Mutations in an antibody Fv designed against bile acid 7-alpha dehydratase

The target was bile acid 7-alpha dehydratase from Actinomycetota: MTKTDTGSSSATGGRDLAAELDHLHALEELRCLKHRYLRCVDTKQWDEFEACFVPEATGDYNGLVFGDRASLVDYMRTHMGEELISLHQAHHPEISIDGDRATGRWYLQDKVIVQAYQFMLEGAAIYEDRYVRTPDGWRIEHTGYQRTYEATYHLGDLPRFKLSGPGEHTHV

The starting Fv, numbered sequentially along each chain, was: VH: QVQLVQSGAEVKKPGASVKVSCKAFGYTFTNDVIHWVRQAPGQGLEWVGWIIPDTGSTNYAQKFQGRVTMTRDTSISTAYMELSRLRSDDTAVYYCARSSIFNVPLDIWGQGTMVTVSS VL: DIQMTQSPSSVSASVGDRVTIACRASESVRTSVNWYQQRPGKAPQLLIYASKNRASGVPSRFSGSGSGTDFTLTINSLQPEDFATYYCQQTVKPPGTFGGGTKLEIK

Co-folded model of the target and the binder:
């Protein structure tokens, strides 16, 4: 296979290095976008969370549907209280990029703890996301998941359970 | 419209039991936590306990442990609080109130049920 | 149990005044303090949650602040309908304890 490097406009043998680099950068930007989305939920940074989306973004979380960014963000802000502790981890993405649009399928593992109600939930889901490239970078156009399982626990039934909240842990 | 409606006033003698009901309207009862809070005449609010209707899990204030039982019937969206071995100092208005399981402020309150315990 | 101490127990003020009500927790409750308003003969209503956030429909003259152990509720430009009793509550862990209340009387 013969390769000719004549800058950004030419390809010989089926390669365009500028396009391939843009594709790799888009993949990395989309991974960072998704990870930021999840961190913002877990740390309740709702302004930064909102910035992950275009204004017309939609959501479908296991049948809970949102028609725009404002309703989605307002719901999360008001229904994820200050006492709620969560961890959302998404891995193993299957990302497809077509120009300024992309899709992502992510495996979610999550945990939610509300100590006031002695409540813990853990579960898994598959995200089906759509993304759009804007002048300011990639943004979520649609997000949502369907759960594969959800398990709940009463913390009082866990022998010797001890929970340390943010800033209260005694281990490193 | 989302609201909680409680059973009517009760007059009881010392040593008896009382069961107060709290019926939920306008939402799915099993998604929340139902609290019971009482207020003696001229006094402040005193938390009695909560029940999670979905699981039946309960938590009671230690003062009431052994005398209070909270139950629910999800088929009619109703929570119950039963207080036994009543004393005159149990005379109070008993409120039910709800929160989300994921967001703990009590955003909907029932109208209250006066329970009078007189010797 | 976490104790919540409110002060003052009562206060008299005029329409238009600024009123501040304090609540102190016996141990850190982070920002997990709610405020309730109870008008005479009525059930309590949620006013402020998570220390500083107004509940739906609550006028902007109500504000809350604080973290850790010391919390305040402030009413700017007191109105006739604000005469009520105010309660704080911690919700960091059970039991979700209430303060003793502050009765606001308008003169």

All structures and binding effects described here were computed, not measured.

In trial 1, VH S57T and VL P94G were predicted to leave binding about the same. The threonine's extra methyl group accompanied closer contact with target H154, while glycine gave up most of the proline's contact with target A116. VH N59 also lost its hydrogen bond to target Q118. These changes may have offset each other, and the starting design remained the parent.

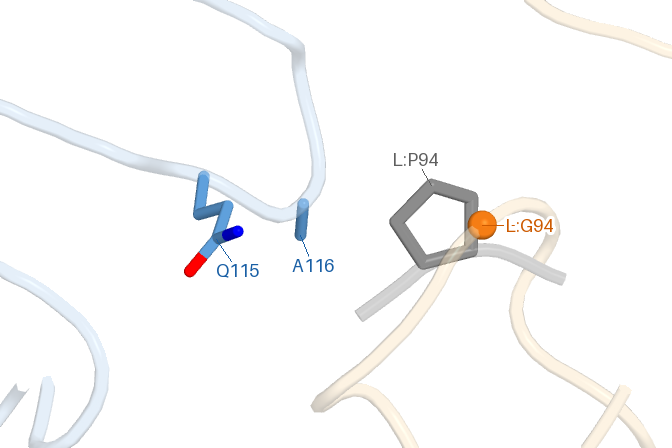
VL P94G near target Q115 and A116, with the old side chain gray, the new one orange and target residues blue. Each close-up shows one of several predicted models, with close polar atoms joined by dashes; the discussion ignores those that don't recur across predictions.

Trial 2 combined VH F102Y with VL Y49F and was predicted to bind worse. In CDR-H3, the tyrosine kept the contacts with target L84, V112 and F119 and added L121, but lost a backbone hydrogen bond to G81. The new framework phenylalanine lay against target R77 and T78, and the bond from VH N59 to target Q118 disappeared. A hydroxyl may suit the nonpolar surroundings of VH 102 poorly, although neither mutation was tested alone. Both were dropped.

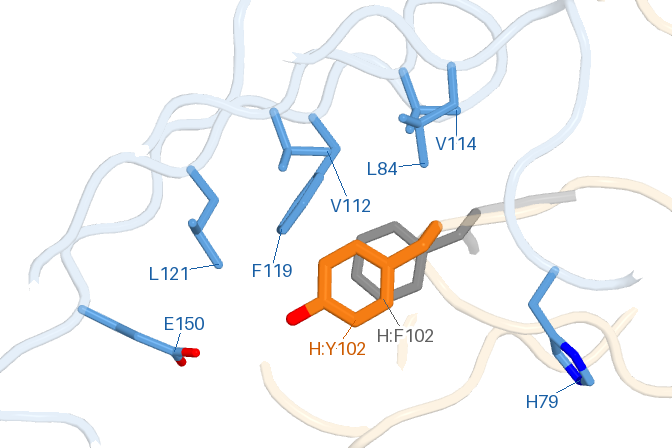
VH F102Y among target L84, V112, F119 and L121.

VH S57A and VL S32Y, in trial 3, were predicted to be harmless. The alanine only grazed target H154, as serine had. In CDR-L1, tyrosine exchanged a hydrogen bond to target E83 for one to the E82 backbone and rested against both glutamates. The trade appeared roughly even, and the parent was retained.

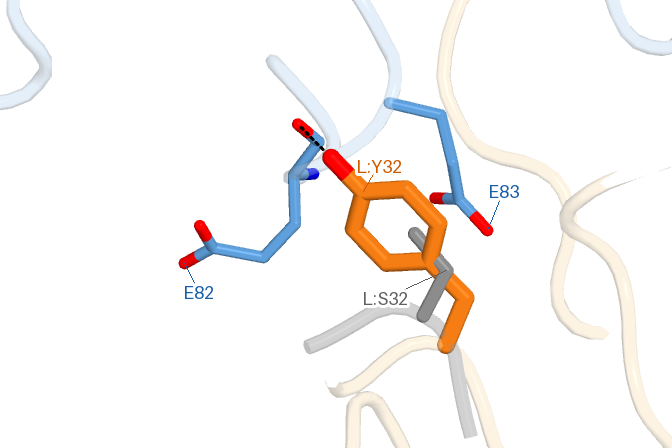
VL S32Y beside target E82 and E83.

Trial 4 introduced VH V33M and VL V92L, which were predicted to be very harmful and were discarded. The complex could not be modelled reliably, leaving the new contacts unknown. In the parent, VH V33 of CDR-H1 sat against target Y117, whereas VL V92 only skimmed the target. The longer methionine may have crowded Y117.

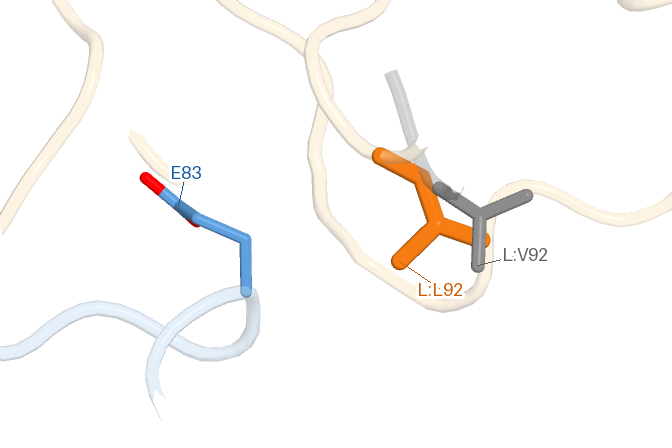
VL V92L near target E83.

With VH N31D and VH V104T, trial 5 was predicted to bind better, and it became the parent. Neither residue at VH 31 made a lasting target contact. Threonine at VH 104 stayed against target Y117 but lost valine's backbone hydrogen bond to it and its packing against E83. VL R30 gained a salt bridge to target E83 and VL T31 a hydrogen bond to E82, while VL T91 lost its bond to E83 and VH F102 its contact with F119. A polar residue may fit better beside these target glutamates, but the two mutations were not separated.

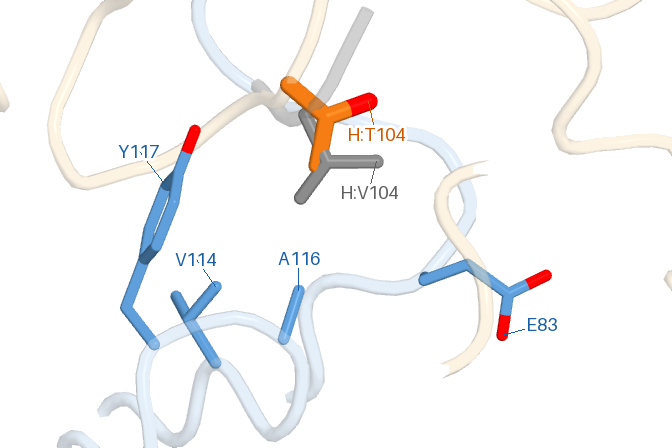
VH V104T with target E83, V114, A116 and Y117.

In trial 6, VH N103R alone was predicted to be helpful and was carried forward. Arginine kept the hydrogen bond to the target T78 backbone and lay along T78 and H79, giving up contacts with G81 and Y117. Neighbouring VH T104 now touched target E83 and bonded to it through both backbone and side chain. These gains apparently outweighed the loss of the VH F102 bond to target G81 and of the VL R30 and VL S32 polar contacts with E83.

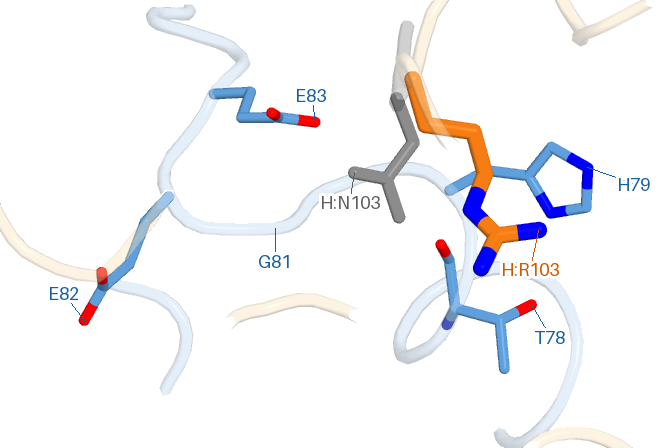
VH N103R near target T78, H79, G81 and E83.

Trial 7 paired VH H35F with VH R103Y and was predicted to bind far worse. Phenylalanine still touched target Y117 but could not supply histidine's hydrogen bond. The tyrosine left target T78 and H79 for E83, V114, A116 and Y117, the Fv moved, and VH T104 lost both bonds to E83. Either mutation could have caused the damage, and neither was kept.

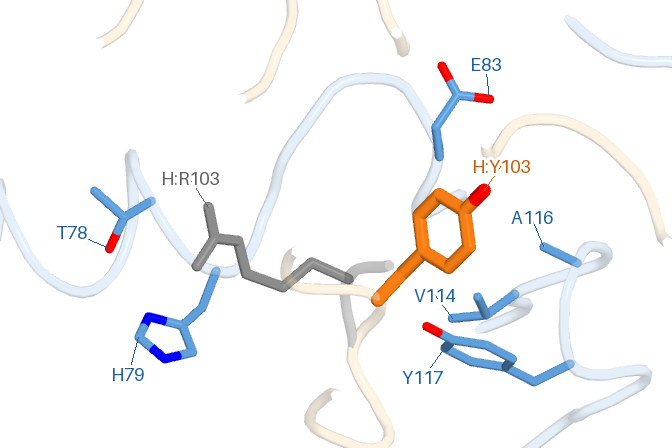
VH R103Y with target T78, H79, E83 and Y117.

No appreciable change in binding was predicted for VL S32I in trial 8. Isoleucine pressed against target E82 and E83, where serine had only brushed E83. VH W50 gained a hydrogen bond to the target A116 backbone, but bonds from VH S57 to target H154 and from VL T91 to E83 were lost. Extra bulk at VL 32 again seemed merely tolerated, and the parent stood.

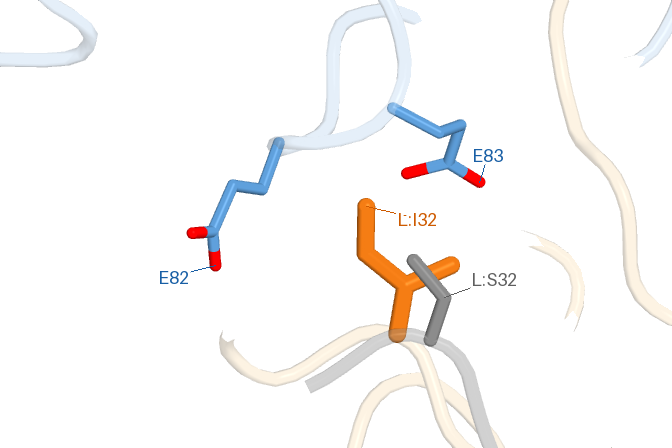
VL S32I beside target E82 and E83.

Trial 9, comprising VH V33L and VH I52M, was predicted to be very harmful and was set aside. No dependable binding arrangement emerged. Both original residues bordered target Y117, the valine closely and the isoleucine loosely, so longer side chains may have left too little room for its ring.

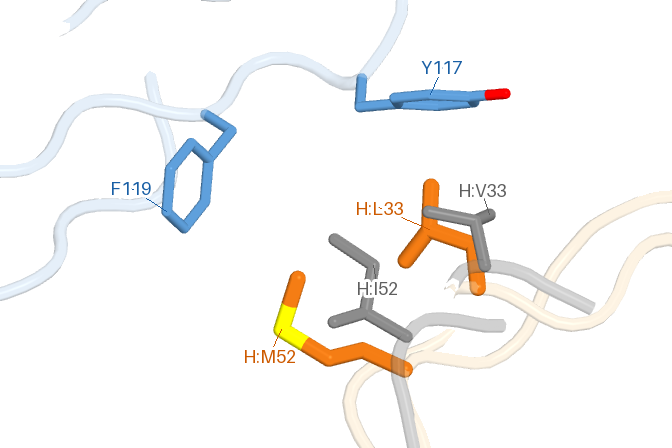
VH I52M and VH V33L, laid onto the parent's pose, near target Y117 and F119.

Better binding was predicted in trial 10 for VH S100H with VL K93T, and both entered the parent. Histidine settled against target H79, which serine had scarcely reached, while VL 93 had no stable target contact before or after. VH F102 gained contact with target M80, the VH R103 backbone bonded to target Y117, and VL P94 lost its packing against target A116. Fuller CDR-H3 contact was a plausible cause, although a contribution from VL K93T could not be excluded.

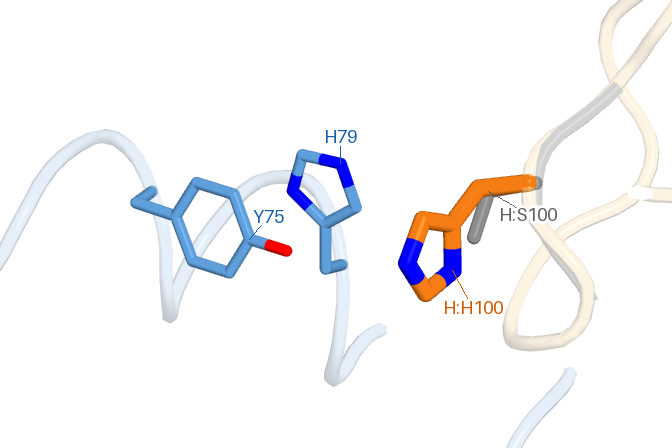
VH S100H near target Y75 and H79.

In trial 11, the variant carrying VH I101V and VH R103Y was predicted to bind much worse and was rejected. It could not be placed on the target with confidence. The mutations shortened a side chain that had touched target Y117 and F119 and removed the arginine along T78 and H79, possibly weakening two CDR-H3 anchors at once.

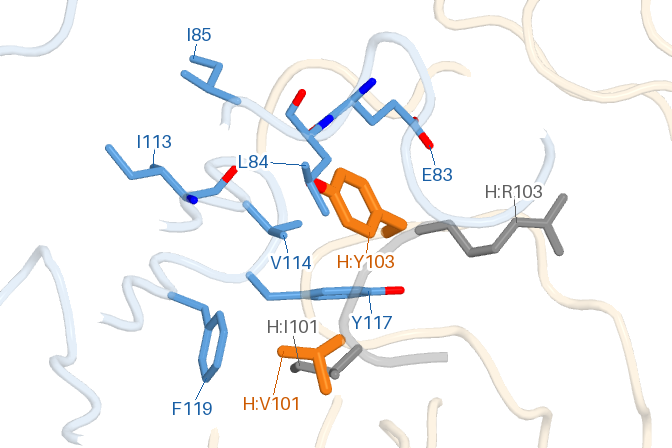
VH R103Y and VH I101V, laid onto the parent's pose, near target E83, Y117 and F119.

VH W50M and VH F102S were predicted to be strongly harmful in trial 12. Methionine preserved contact with target Y117. Serine hydrogen-bonded to the target backbone at H79, G81 and E83 but lost M80 and V112. The Fv shifted, VH H35 lost its bond to target Y117, and VH I101 left Y117 and F119. New polar contacts apparently could not replace the two aromatic side chains, and the parent was unchanged.

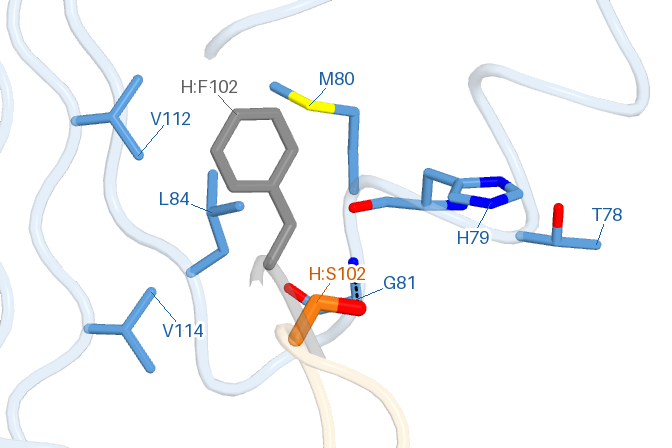
VH F102S among target H79, M80, G81, L84 and V112.

Trial 13, the reversion VH R103N, was predicted to bind far worse. Asparagine still bonded to the target T78 backbone, and bonds from VH F102 to target G81 and from VL S32 to E83 returned. However, packing against T78 was lost, as were all VH T104 contacts with E83. Arginine, which was retained, therefore seemed to matter partly by positioning its neighbour.

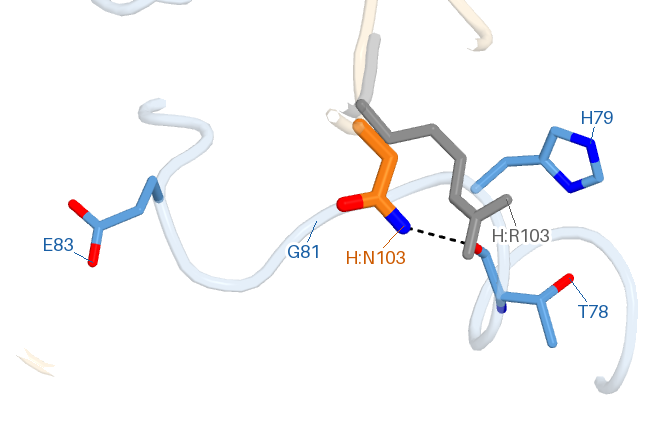
VH R103N near target T78, H79, G81 and E83.

For VH F102N with VL Y49H, in trial 14, much worse binding was predicted. Asparagine made a backbone bond to target G81 and still touched L84, but no longer reached M80 or V112. The histidine lost tyrosine's faint contacts with target R77 and T78, and VL T31 lost its bond to E82. Gains at target E82, A116 and Q118 seemingly could not offset the reduced hydrophobic packing, and the pair was dropped.

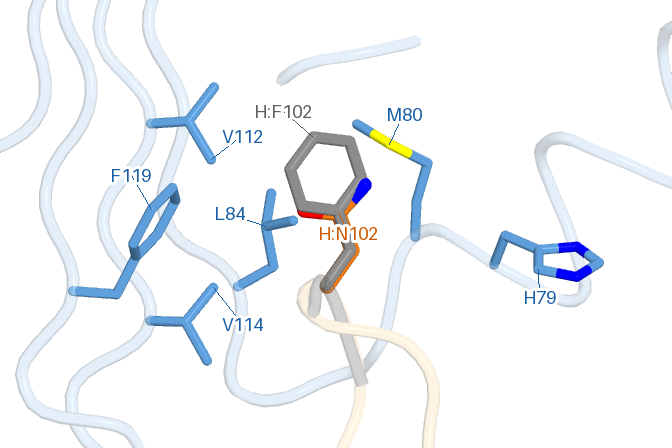
VH F102N among target M80, L84 and V112.

Trial 15 tested VH R103S with VL V33L, a pair predicted to be harmful and not adopted. Serine kept the backbone bond to target Y117 but lost T78 and H79, probably because it was too short. VL 33 made no persistent target contact in either form, although adjacent VL S32 gained a bond to target E83.

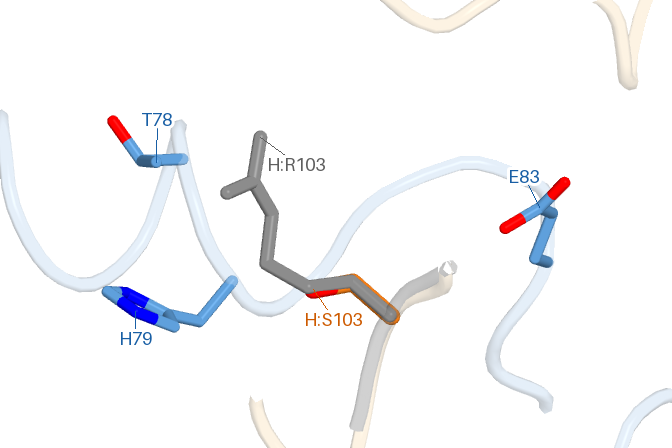
VH R103S near target T78, H79 and E83.

In trial 16, VH V33S and VL V92I were predicted to make binding far worse and were discarded. Serine added a hydrogen bond to target Y117, and the isoleucine remained peripheral. The Fv nevertheless moved, separating VH I101 from target Y117, VH F102 from M80, and loosening VH R103 at T78. Valine's shape may have held the site in register, though its mutation was not isolated.

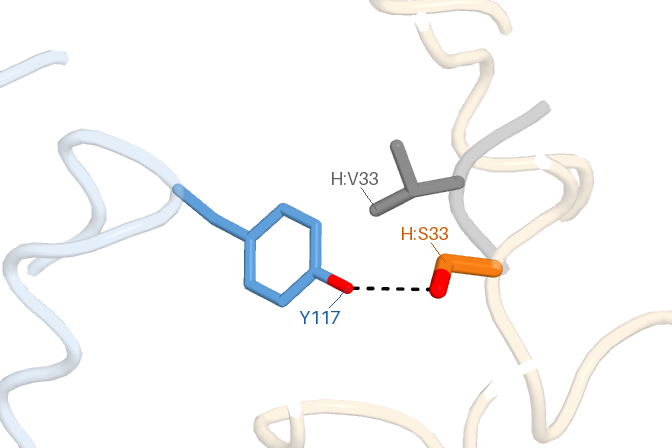
VH V33S beside target Y117.

The best design came from trial 10 and was predicted to bind far better than the starting Fv. It carried VH N31D, S100H, N103R and V104T, together with VL K93T: VH: QVQLVQSGAEVKKPGASVKVSCKAFGYTFTDDVIHWVRQAPGQGLEWVGWIIPDTGSTNYAQKFQGRVTMTRDTSISTAYMELSRLRSDDTAVYYCARSHIFRTPLDIWGQGTMVTVSS VL: DIQMTQSPSSVSASVGDRVTIACRASESVRTSVNWYQQRPGKAPQLLIYASKNRASGVPSRFSGSGSGTDFTLTINSLQPEDFATYYCQQTVTPPGTFGGGTKLEIK

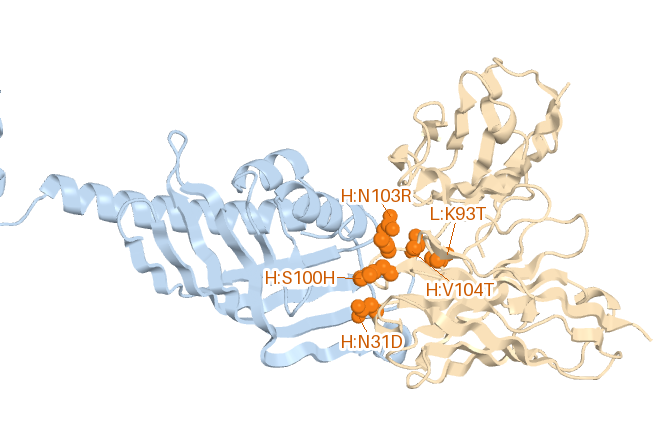
The final complex, with the target pale blue, the Fv pale orange and side chains that differ from the start as orange spheres.

Overall, the predictions favored a close enclosure of target Y117, with packing from VH V33, W50 and I101 and hydrogen bonds from VH H35 and S99. In CDR-H3 they favored phenylalanine at VH 102 against target M80, L84 and V112, and arginine at VH 103 along target T78 and H79, the only preference established by single mutations. Histidine at VH 100 appeared to suit target H79, while small hydroxyl-bearing residues at VH 104, VL 31 and VL 91 engaged target E82 and E83. VH 57 and VL 32 tolerated change without predicted benefit. The changes to avoid, judged mostly from paired mutations, were longer or smaller residues at VH 33, polar groups at VH 102, replacement of VH R103 and disturbance of the residues around target Y117.